# Redesigning an antibody Fv against an acyl carrier protein

The starting design was an antibody Fv that sat against an acyl carrier protein from Alphaproteobacteria, touching it mostly through the heavy chain. All structures and outcomes described here were computed, and none was measured in an experiment.

Target: MASVKEIVLGAIKDINEDLDMEQFANPTDETPLYGDESELDSLSLVMLVGETEARINDEFDKAIVIASEKAMSMRNSPFRSIGALVEFIEGELAEA

Starting design: VH: EVQLQQSGPELVKPGASVKISCKASGYDINDYAINWVKQSPEKSLEWIGEMLPSLGLDTYNQNFKAKATLTVDQSSSTAYMQLKSLTSEDSAVYYCARTFVTSDGSYRGALDVWGTGTTVTVSS VL: DIQMTQSPASLSASVGATVTITCRTSENINNYLAWYQQRQGKSPQLLVYAASNLADGVPSRFSGSGSGTQYSLKINSLQSEDVARYYCQHGKGFPYTFGGGTQLEIK

The two are predicted to dock like this:
Amino acid sequence: MASVKEIVLGAIKDINEDLDMEQFANPTDETPLYGDESELDSLSLVMLVGETEARINDEFDKAIVIASEKAMSMRNSPFRSIGALVEFIEGELAEA
Amino acid sequence: EVQLQQSGPELVKPGASVKISCKASGYDINDYAINWVKQSPEKSLEWIGEMLPSLGLDTYNQNFKAKATLTVDQSSSTAYMQLKSLTSEDSAVYYCARTFVTSDGSYRGALDVWGTGTTVTVSS
Amino acid sequence: DIQMTQSPASLSASVGATVTITCRTSENINNYLAWYQQRQGKSPQLLVYAASNLADGVPSRFSGSGSGTQYSLKINSLQSEDVARYYCQHGKGFPYTFGGGTQLEIK
């Protein structure tokens, strides 16, 4: 069974295949995902979120929604870094 | 018909703020991101930032981080850009423009529909 | 930031001529290159996306080409309505940047 972090990193790798962005060469929890410190464009983010959601729900037999009003209202966006996204998804899985 | 209708011209004094609107019609705003672009009197174009309504995210060019704030009102399909602490260097035409975010990557970063433009003049 | 070097800054040509505008980028942009036409007093309009795809409604006398760090917009059979300012723009990732523009006139 893949971890949440493994799934997120796998989706990032697939999205980055054609873009070869340096920020994702050696990813960590602090790696910027989206925002002023990231080169990741909005199309790539939307694709990443959709792909990650599909893989998470399939792996854990769940129906969580990453692109939710909860995510959009958070003071610290879950889309700011890899670690923030992983933590958000883990929280959603624990509540489901 | 797809349209991005912007608010009318603004004549303002230094130090003031202005809020420009960009009303979208003829399409689902959640399929697109709204970009803002400055055109100087010398006709140069600078990307200011982008609002992604489907995820409630905004991002900025470093040069505009302290100047611009981007918002969207989903219920009225209207994007807004507020410019603060205006100086004569902010006198320009400001455009909103959309880019597609829900299909294949061929449109990546392309601004396929532009707004009508809003002229901001900061008087000395 | 990716630097976009567009040339020439201005050009003048006769109706019926073929003209080429070039855009050089400071790094590979993976063909995420757009061209815009801006007629006097109007908003820009998308001509080309992904380096070579014509936007809907754009006449076939326009064509885009190039890859890597070198891109071109070509206008065959120049028409009087093609008088405009043209810009290239990369869309590979943030921040987006534009070329300096090319003013095209009919002589």

H: and L: mark the antibody's heavy and light chains, and residues without a prefix belong to the target. Numbering runs sequentially along each chain rather than following an antibody scheme.

CDR-H2 covered a largely hydrophobic surface, with H:Leu52 against Ser42 and Val46, H:Leu55 against Leu45 and Ala67, and H:Leu57 against Tyr34 and Phe79. H:Glu50 hydrogen-bonded to Ser42, while H:Thr59, the backbone of H:Tyr60 and H:Lys65 engaged Asp36. In CDR-H3, H:Val101 rested on the helix bearing Ser42, Leu43 and Val46, and H:Arg108 paired with Asp41. From the light chain, L:Asn30 and L:Tyr32 met Asp18 and Leu19 respectively, and L:Phe94 lay along the loop from Tyr34 to Asp41. Each step was made on the running best, beginning with this design.

1. The changes H:Glu50→Gln, H:Leu57→Ala and H:Arg108→Tyr together ranked far worse than the start. The variant could not be placed reliably on the target, so its contacts were unknown. Tyrosine could not have kept arginine's salt bridge to Asp41, alanine offered less surface to Tyr34 and Phe79, and glutamine altered the hydrogen-bond partner of Ser42. Any of these may have mattered, and the start remained the running best.

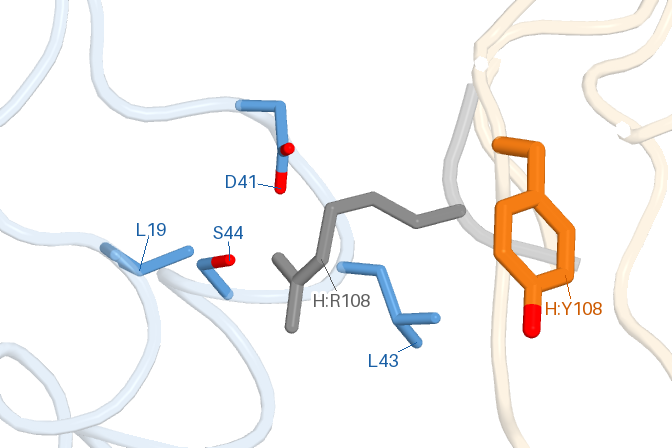
H:Arg108→Tyr, with the old side chain in gray, the new one in orange, and the target's Leu19, Asp41, Leu43 and Ser44 in blue. Here and below, any dashes link polar atoms that lie close in one sampled model; the text goes by what most predictions agree on, which may be fewer bonds.

2. H:Phe100→Arg, in CDR-H3, was predicted to be beneficial and was carried forward. Both side chains only grazed Leu43, so direct contacts did not explain the gain. Elsewhere, H:Thr59 gained a hydrogen bond to the backbone of Gly35, and H:Tyr60 settled against Asp36. A positive charge may have suited this acidic target, or the change may have subtly adjusted how the antibody sat.

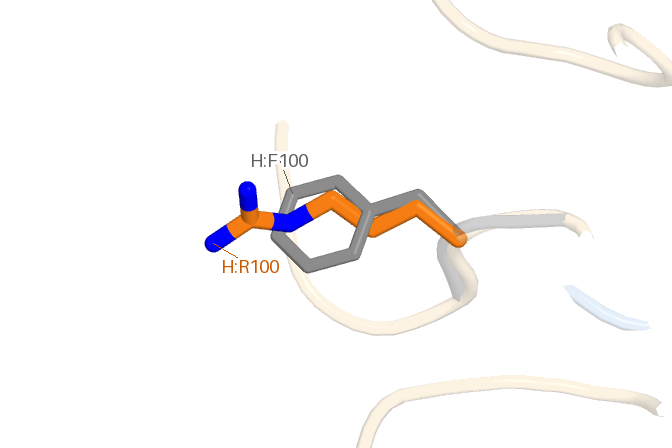
H:Phe100→Arg, with no target residue near enough to be drawn.

3. With H:Thr102→Gly and L:Phe94→Tyr, predicted affinity fell sharply, and neither change was kept. H:Thr102 had only brushed Leu43, whereas L:Phe94 had lain against Tyr34, Leu40 and Asp41. No dependable bound structure emerged for comparison. Glycine can loosen a loop, and tyrosine adds a hydroxyl that needs room and a partner, but this step could not separate the two effects.

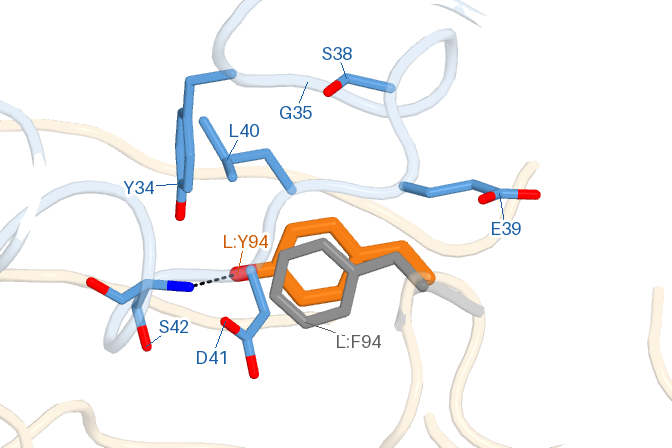
L:Phe94→Tyr beside the target's Tyr34, Gly35 and the stretch from Ser38 to Ser42.

4. Combining H:Leu52→Ile, H:Thr59→Ser and L:Phe94→Tyr had a positive predicted effect, and all three joined the running best. L:Tyr94 kept the phenylalanine's packing and its backbone hydrogen bond with Glu39, and added hydrogen bonds to Tyr34 and the backbone of Ser42. H:Ile52 traded contact with Val46 for Tyr34, while H:Ser59 lost threonine's hydrogen bond to Asp36. A ring with a polar tip plausibly suited this partly polar site, though its contribution was not isolated. Since tyrosine was accommodated here, H:Thr102→Gly became the likelier culprit in step 3.

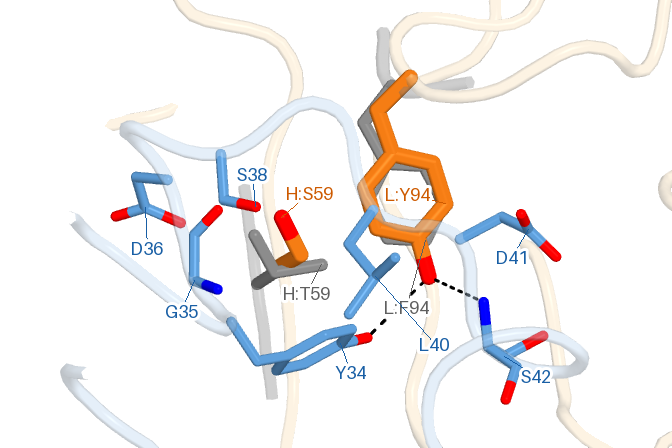
L:Phe94→Tyr and H:Thr59→Ser, with target residues including Tyr34, Gly35, Asp36 and Ser42.

5. The single change L:Tyr32→Leu left the design much less likely to bind, by the model, and was dropped. The CDR-L1 tyrosine had leaned on Leu19, but leucine made no lasting contact with the target. Hydrophobic character alone was apparently not enough. The ring's reach, or its support of neighboring antibody loops, may have been what counted.

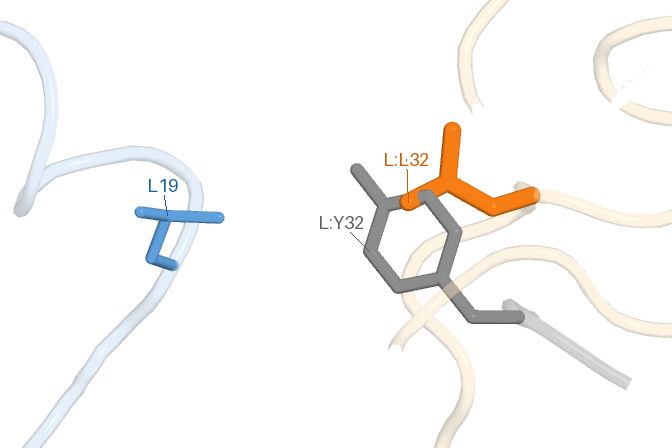
L:Tyr32→Leu next to the target's Leu19.

6. H:Val101→Arg with L:Gly93→Arg was predicted to be strongly deleterious, so the running best stood. L:Arg93 formed a salt bridge with Glu39, but H:Arg101 only skimmed Leu43, where valine had fitted against Ser42, Leu43 and Val46. The antibody shifted, rearranging the CDR-H2 contacts and losing the hydrogen bond from H:Glu50 to Ser42. A long, charged side chain probably fitted poorly against the helix, and the new charge pair did not rescue the design.

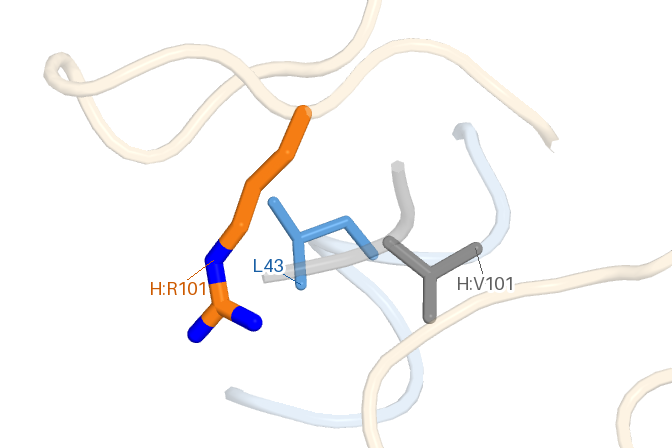
H:Val101→Arg near the target's Leu43, with the old binder laid onto the new pose.

7. A variant carrying H:Ser54→Tyr, H:Arg100→Asn and L:Asn30→Gly ranked far worse and was set aside. H:Tyr54 reached Val46 and Ala67, whereas serine had hardly touched the target. However, L:Gly30 lost asparagine's hydrogen bond to the backbone of Asp18, and H:Arg108 no longer packed against Asp41. H:Asn100 stayed at the fringe of the interface but lacked the charge introduced in step 2. These losses may have outweighed the new packing, or the bulky tyrosine may itself have carried a cost.

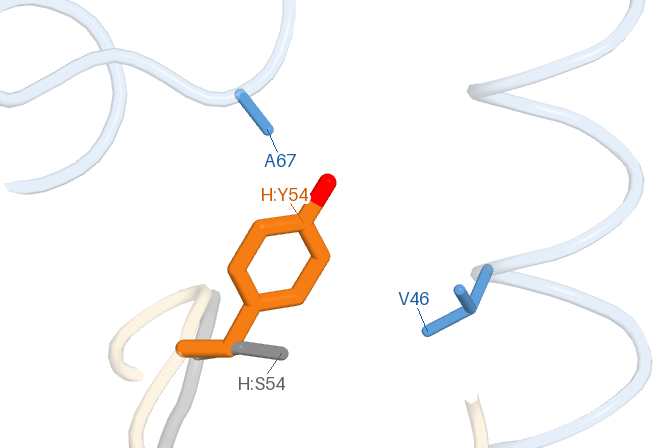
H:Ser54→Tyr with the target's Val46 and Ala67.

8. H:Gly56→Ala and H:Ser59→Gly were together predicted to be about neutral and were not adopted. Alanine's methyl group met Met72. Glycine gave up serine's contacts with Tyr34 and Gly35 but hydrogen-bonded to Tyr34 through its own backbone. Elsewhere, Asp41 gained a hydrogen bond from L:Tyr96 and lost its packing with H:Arg108. The gains and losses seemed to cancel.

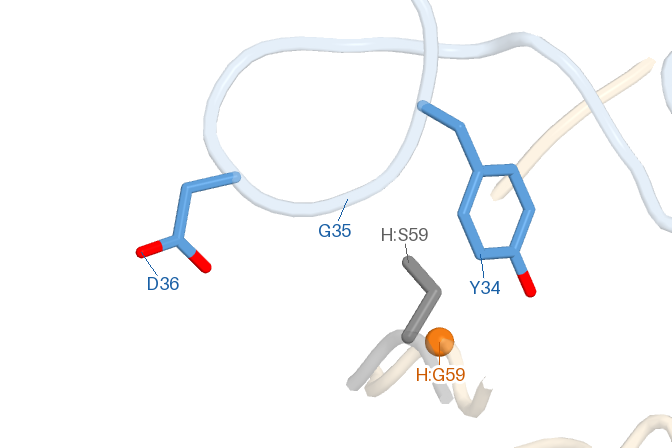
H:Ser59→Gly beside the target's Tyr34, Gly35 and Asp36.

9. After H:Leu57→Ile and H:Gly105→Ile, predicted affinity rose, making this the new running best. H:Ile57 kept Tyr34 and Phe79 and also reached Arg80. In CDR-H3, H:Ile105 lay against Met47, where glycine had offered no side chain. H:Leu55 also gained contact with Val46 and Val49, and the backbone of H:Asp58 hydrogen-bonded to Arg80. Fuller coverage of the hydrophobic surface was a likely reason, although neither change was tested alone.

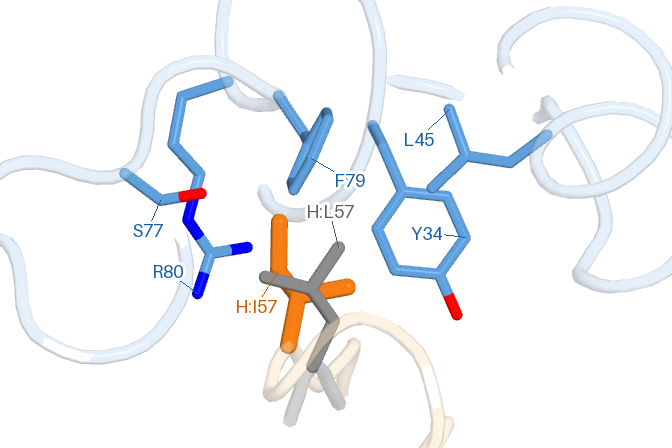
H:Leu57→Ile among the target's Tyr34, Leu45, Ser77, Phe79 and Arg80.

10. The predicted effect of H:Leu55→Val was strongly negative, and leucine stayed. It had nestled among Leu45, Val46, Val49, Ala67 and Phe79, whereas valine made only glancing contact with Leu45, Met72 and Phe79. Valine is one carbon shorter and branches closer to the backbone, so it probably could not reach into this hydrophobic patch.

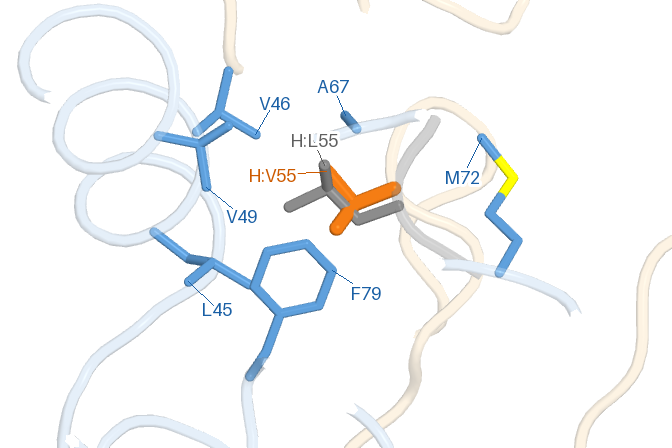
H:Leu55→Val with the target's Leu45, Val46, Val49, Ala67, Met72 and Phe79.

11. L:Tyr32→Glu ranked far worse than the running best and was discarded. The model found no convincing placement for the variant. By this stage the tyrosine only grazed Leu19, so its direct contact hardly explained so large a drop. Glutamate may have been repelled by the acidic target, but uncharged leucine had also fared badly here. A role for the ring in shaping the antibody's binding surface would fit both results.

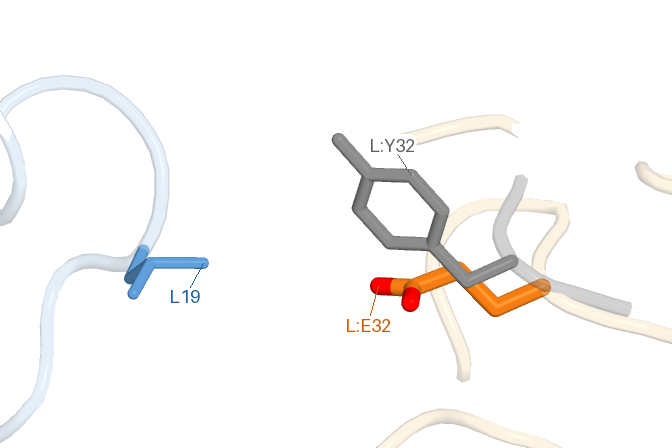
L:Tyr32→Glu near the target's Leu19.

12. Together, H:Glu50→Tyr, H:Leu55→Arg and H:Asp104→Lys made binding much less likely, by the model, and none was retained. The new contacts could not be determined with confidence. H:Glu50 had hydrogen-bonded to Ser42, H:Leu55 had filled the hydrophobic patch, and H:Asp104 had scarcely touched Leu43. Given step 10, replacing the leucine with a charged residue was a natural suspect, though the other changes may have contributed.

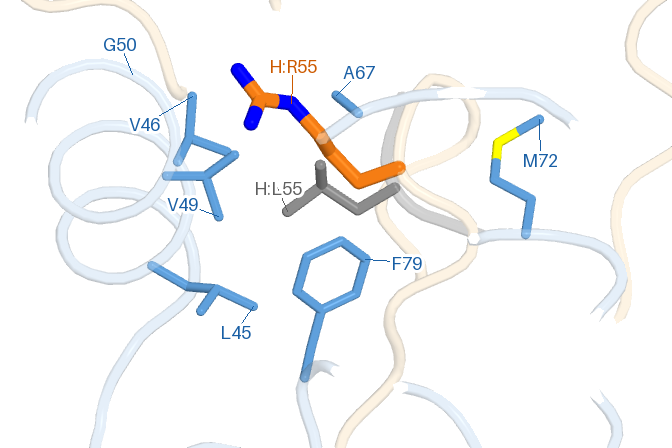
H:Leu55→Arg, with the variant laid onto the earlier design's pose, near target residues including Leu45, Val46, Val49, Ala67 and Phe79.

13. H:Gly56→Tyr, H:Thr99→Arg and the reversion L:Tyr94→Phe were predicted to be highly deleterious as a set, leaving the running best unchanged. No trustworthy complex was obtained. The reversion removed the hydroxyl associated with the hydrogen bonds to Tyr34 and Ser42. Yet phenylalanine had allowed a bound structure at the start, so crowding by the much larger H:Tyr56 and H:Arg99, both at positions that had barely met the target, may have shared the blame.

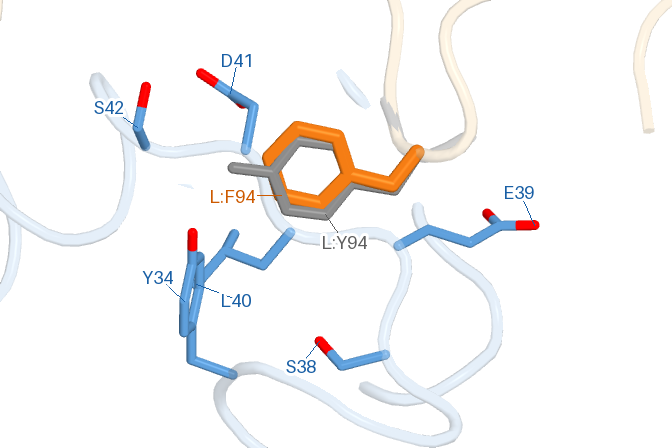
L:Tyr94→Phe, with the variant laid onto the earlier design's pose, beside the target's Tyr34 and Ser38 through Ser42.

14. H:Thr102→Ser left predicted affinity essentially unchanged, and threonine was kept. Both residues made only faint contact with Leu43 and Met47, so threonine's methyl group appeared dispensable. If glycine had done the damage in step 3, loop flexibility was a likelier cause than lost target contact.

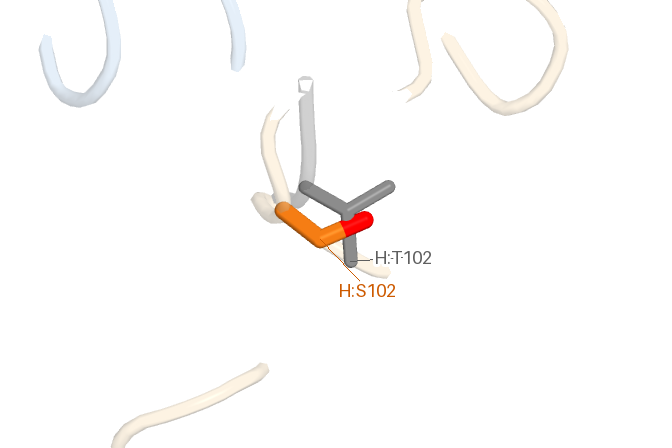
H:Thr102→Ser, with no target residue close enough to be shown.

15. H:Ile57→Ala ranked about level with the running best and did not replace it. Alanine still touched Tyr34 but no longer reached Phe79 or Arg80, and H:Asp58 lost its salt bridge and backbone hydrogen bond to Arg80. In exchange, H:Ser59 regained packing and a hydrogen bond with Gly35, and the backbone of H:Tyr60 bonded to Asp36. CDR-H2 seemed able to compensate by leaning toward a different target loop.

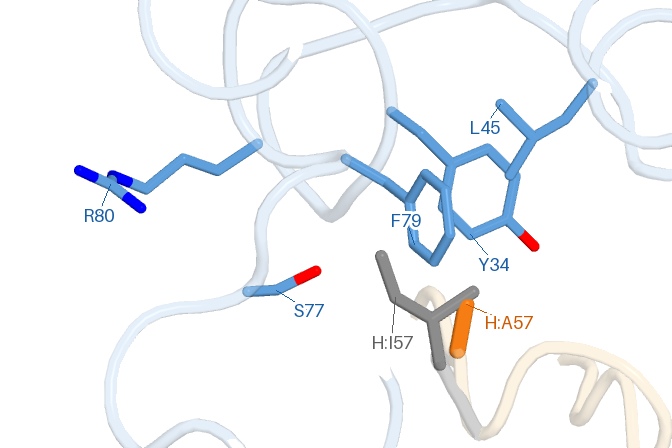
H:Ile57→Ala among the target's Tyr34, Leu45, Ser77, Phe79 and Arg80.

The best design overall came from step 9. It carried H:Leu52→Ile, H:Leu57→Ile, H:Thr59→Ser, H:Phe100→Arg, H:Gly105→Ile and L:Phe94→Tyr. It ranked far better than the start, and its interface was predicted with confidence.

Final design: VH: EVQLQQSGPELVKPGASVKISCKASGYDINDYAINWVKQSPEKSLEWIGEMIPSLGIDSYNQNFKAKATLTVDQSSSTAYMQLKSLTSEDSAVYYCARTRVTSDISYRGALDVWGTGTTVTVSS VL: DIQMTQSPASLSASVGATVTITCRTSENINNYLAWYQQRQGKSPQLLVYAASNLADGVPSRFSGSGSGTQYSLKINSLQSEDVARYYCQHGKGYPYTFGGGTQLEIK

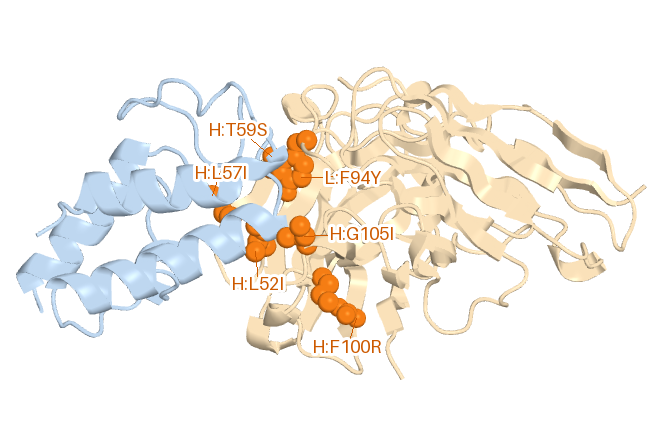
The whole final complex, with the target in pale blue, the binder in pale orange, and side chains that differ from the start as orange spheres.

Against this target, the predictions favored well-fitted aliphatic side chains on and around the helix running from Ser42 to Val49. The clearest case was H:Leu55, long enough to reach the patch formed by Leu45, Val46, Val49, Ala67 and Phe79. A compact H:Val101 on the helix and H:Ile105 against Met47 fitted the same pattern, though the evidence for both came from combined changes. H:Ile57 and H:Thr102 were more forgiving, accepting alanine and serine respectively.

Around that core, the favored designs matched the target's polar groups: H:Arg108 with Asp41, H:Lys65 with Asp36, H:Glu50 with Ser42, and L:Asn30 with the backbone of Asp18. L:Tyr94 supplied a ring for packing as well as hydrogen bonds to Tyr34 and Ser42. The predictions also preferred H:Arg100 and L:Tyr32, despite their slight direct contact. They argued against shortening H:Leu55, replacing L:Tyr32 with leucine or glutamate and, less certainly, putting glycine in place of H:Thr102. Although the target is acidic, the predictions did not reward designs that placed arginine against its hydrophobic surface.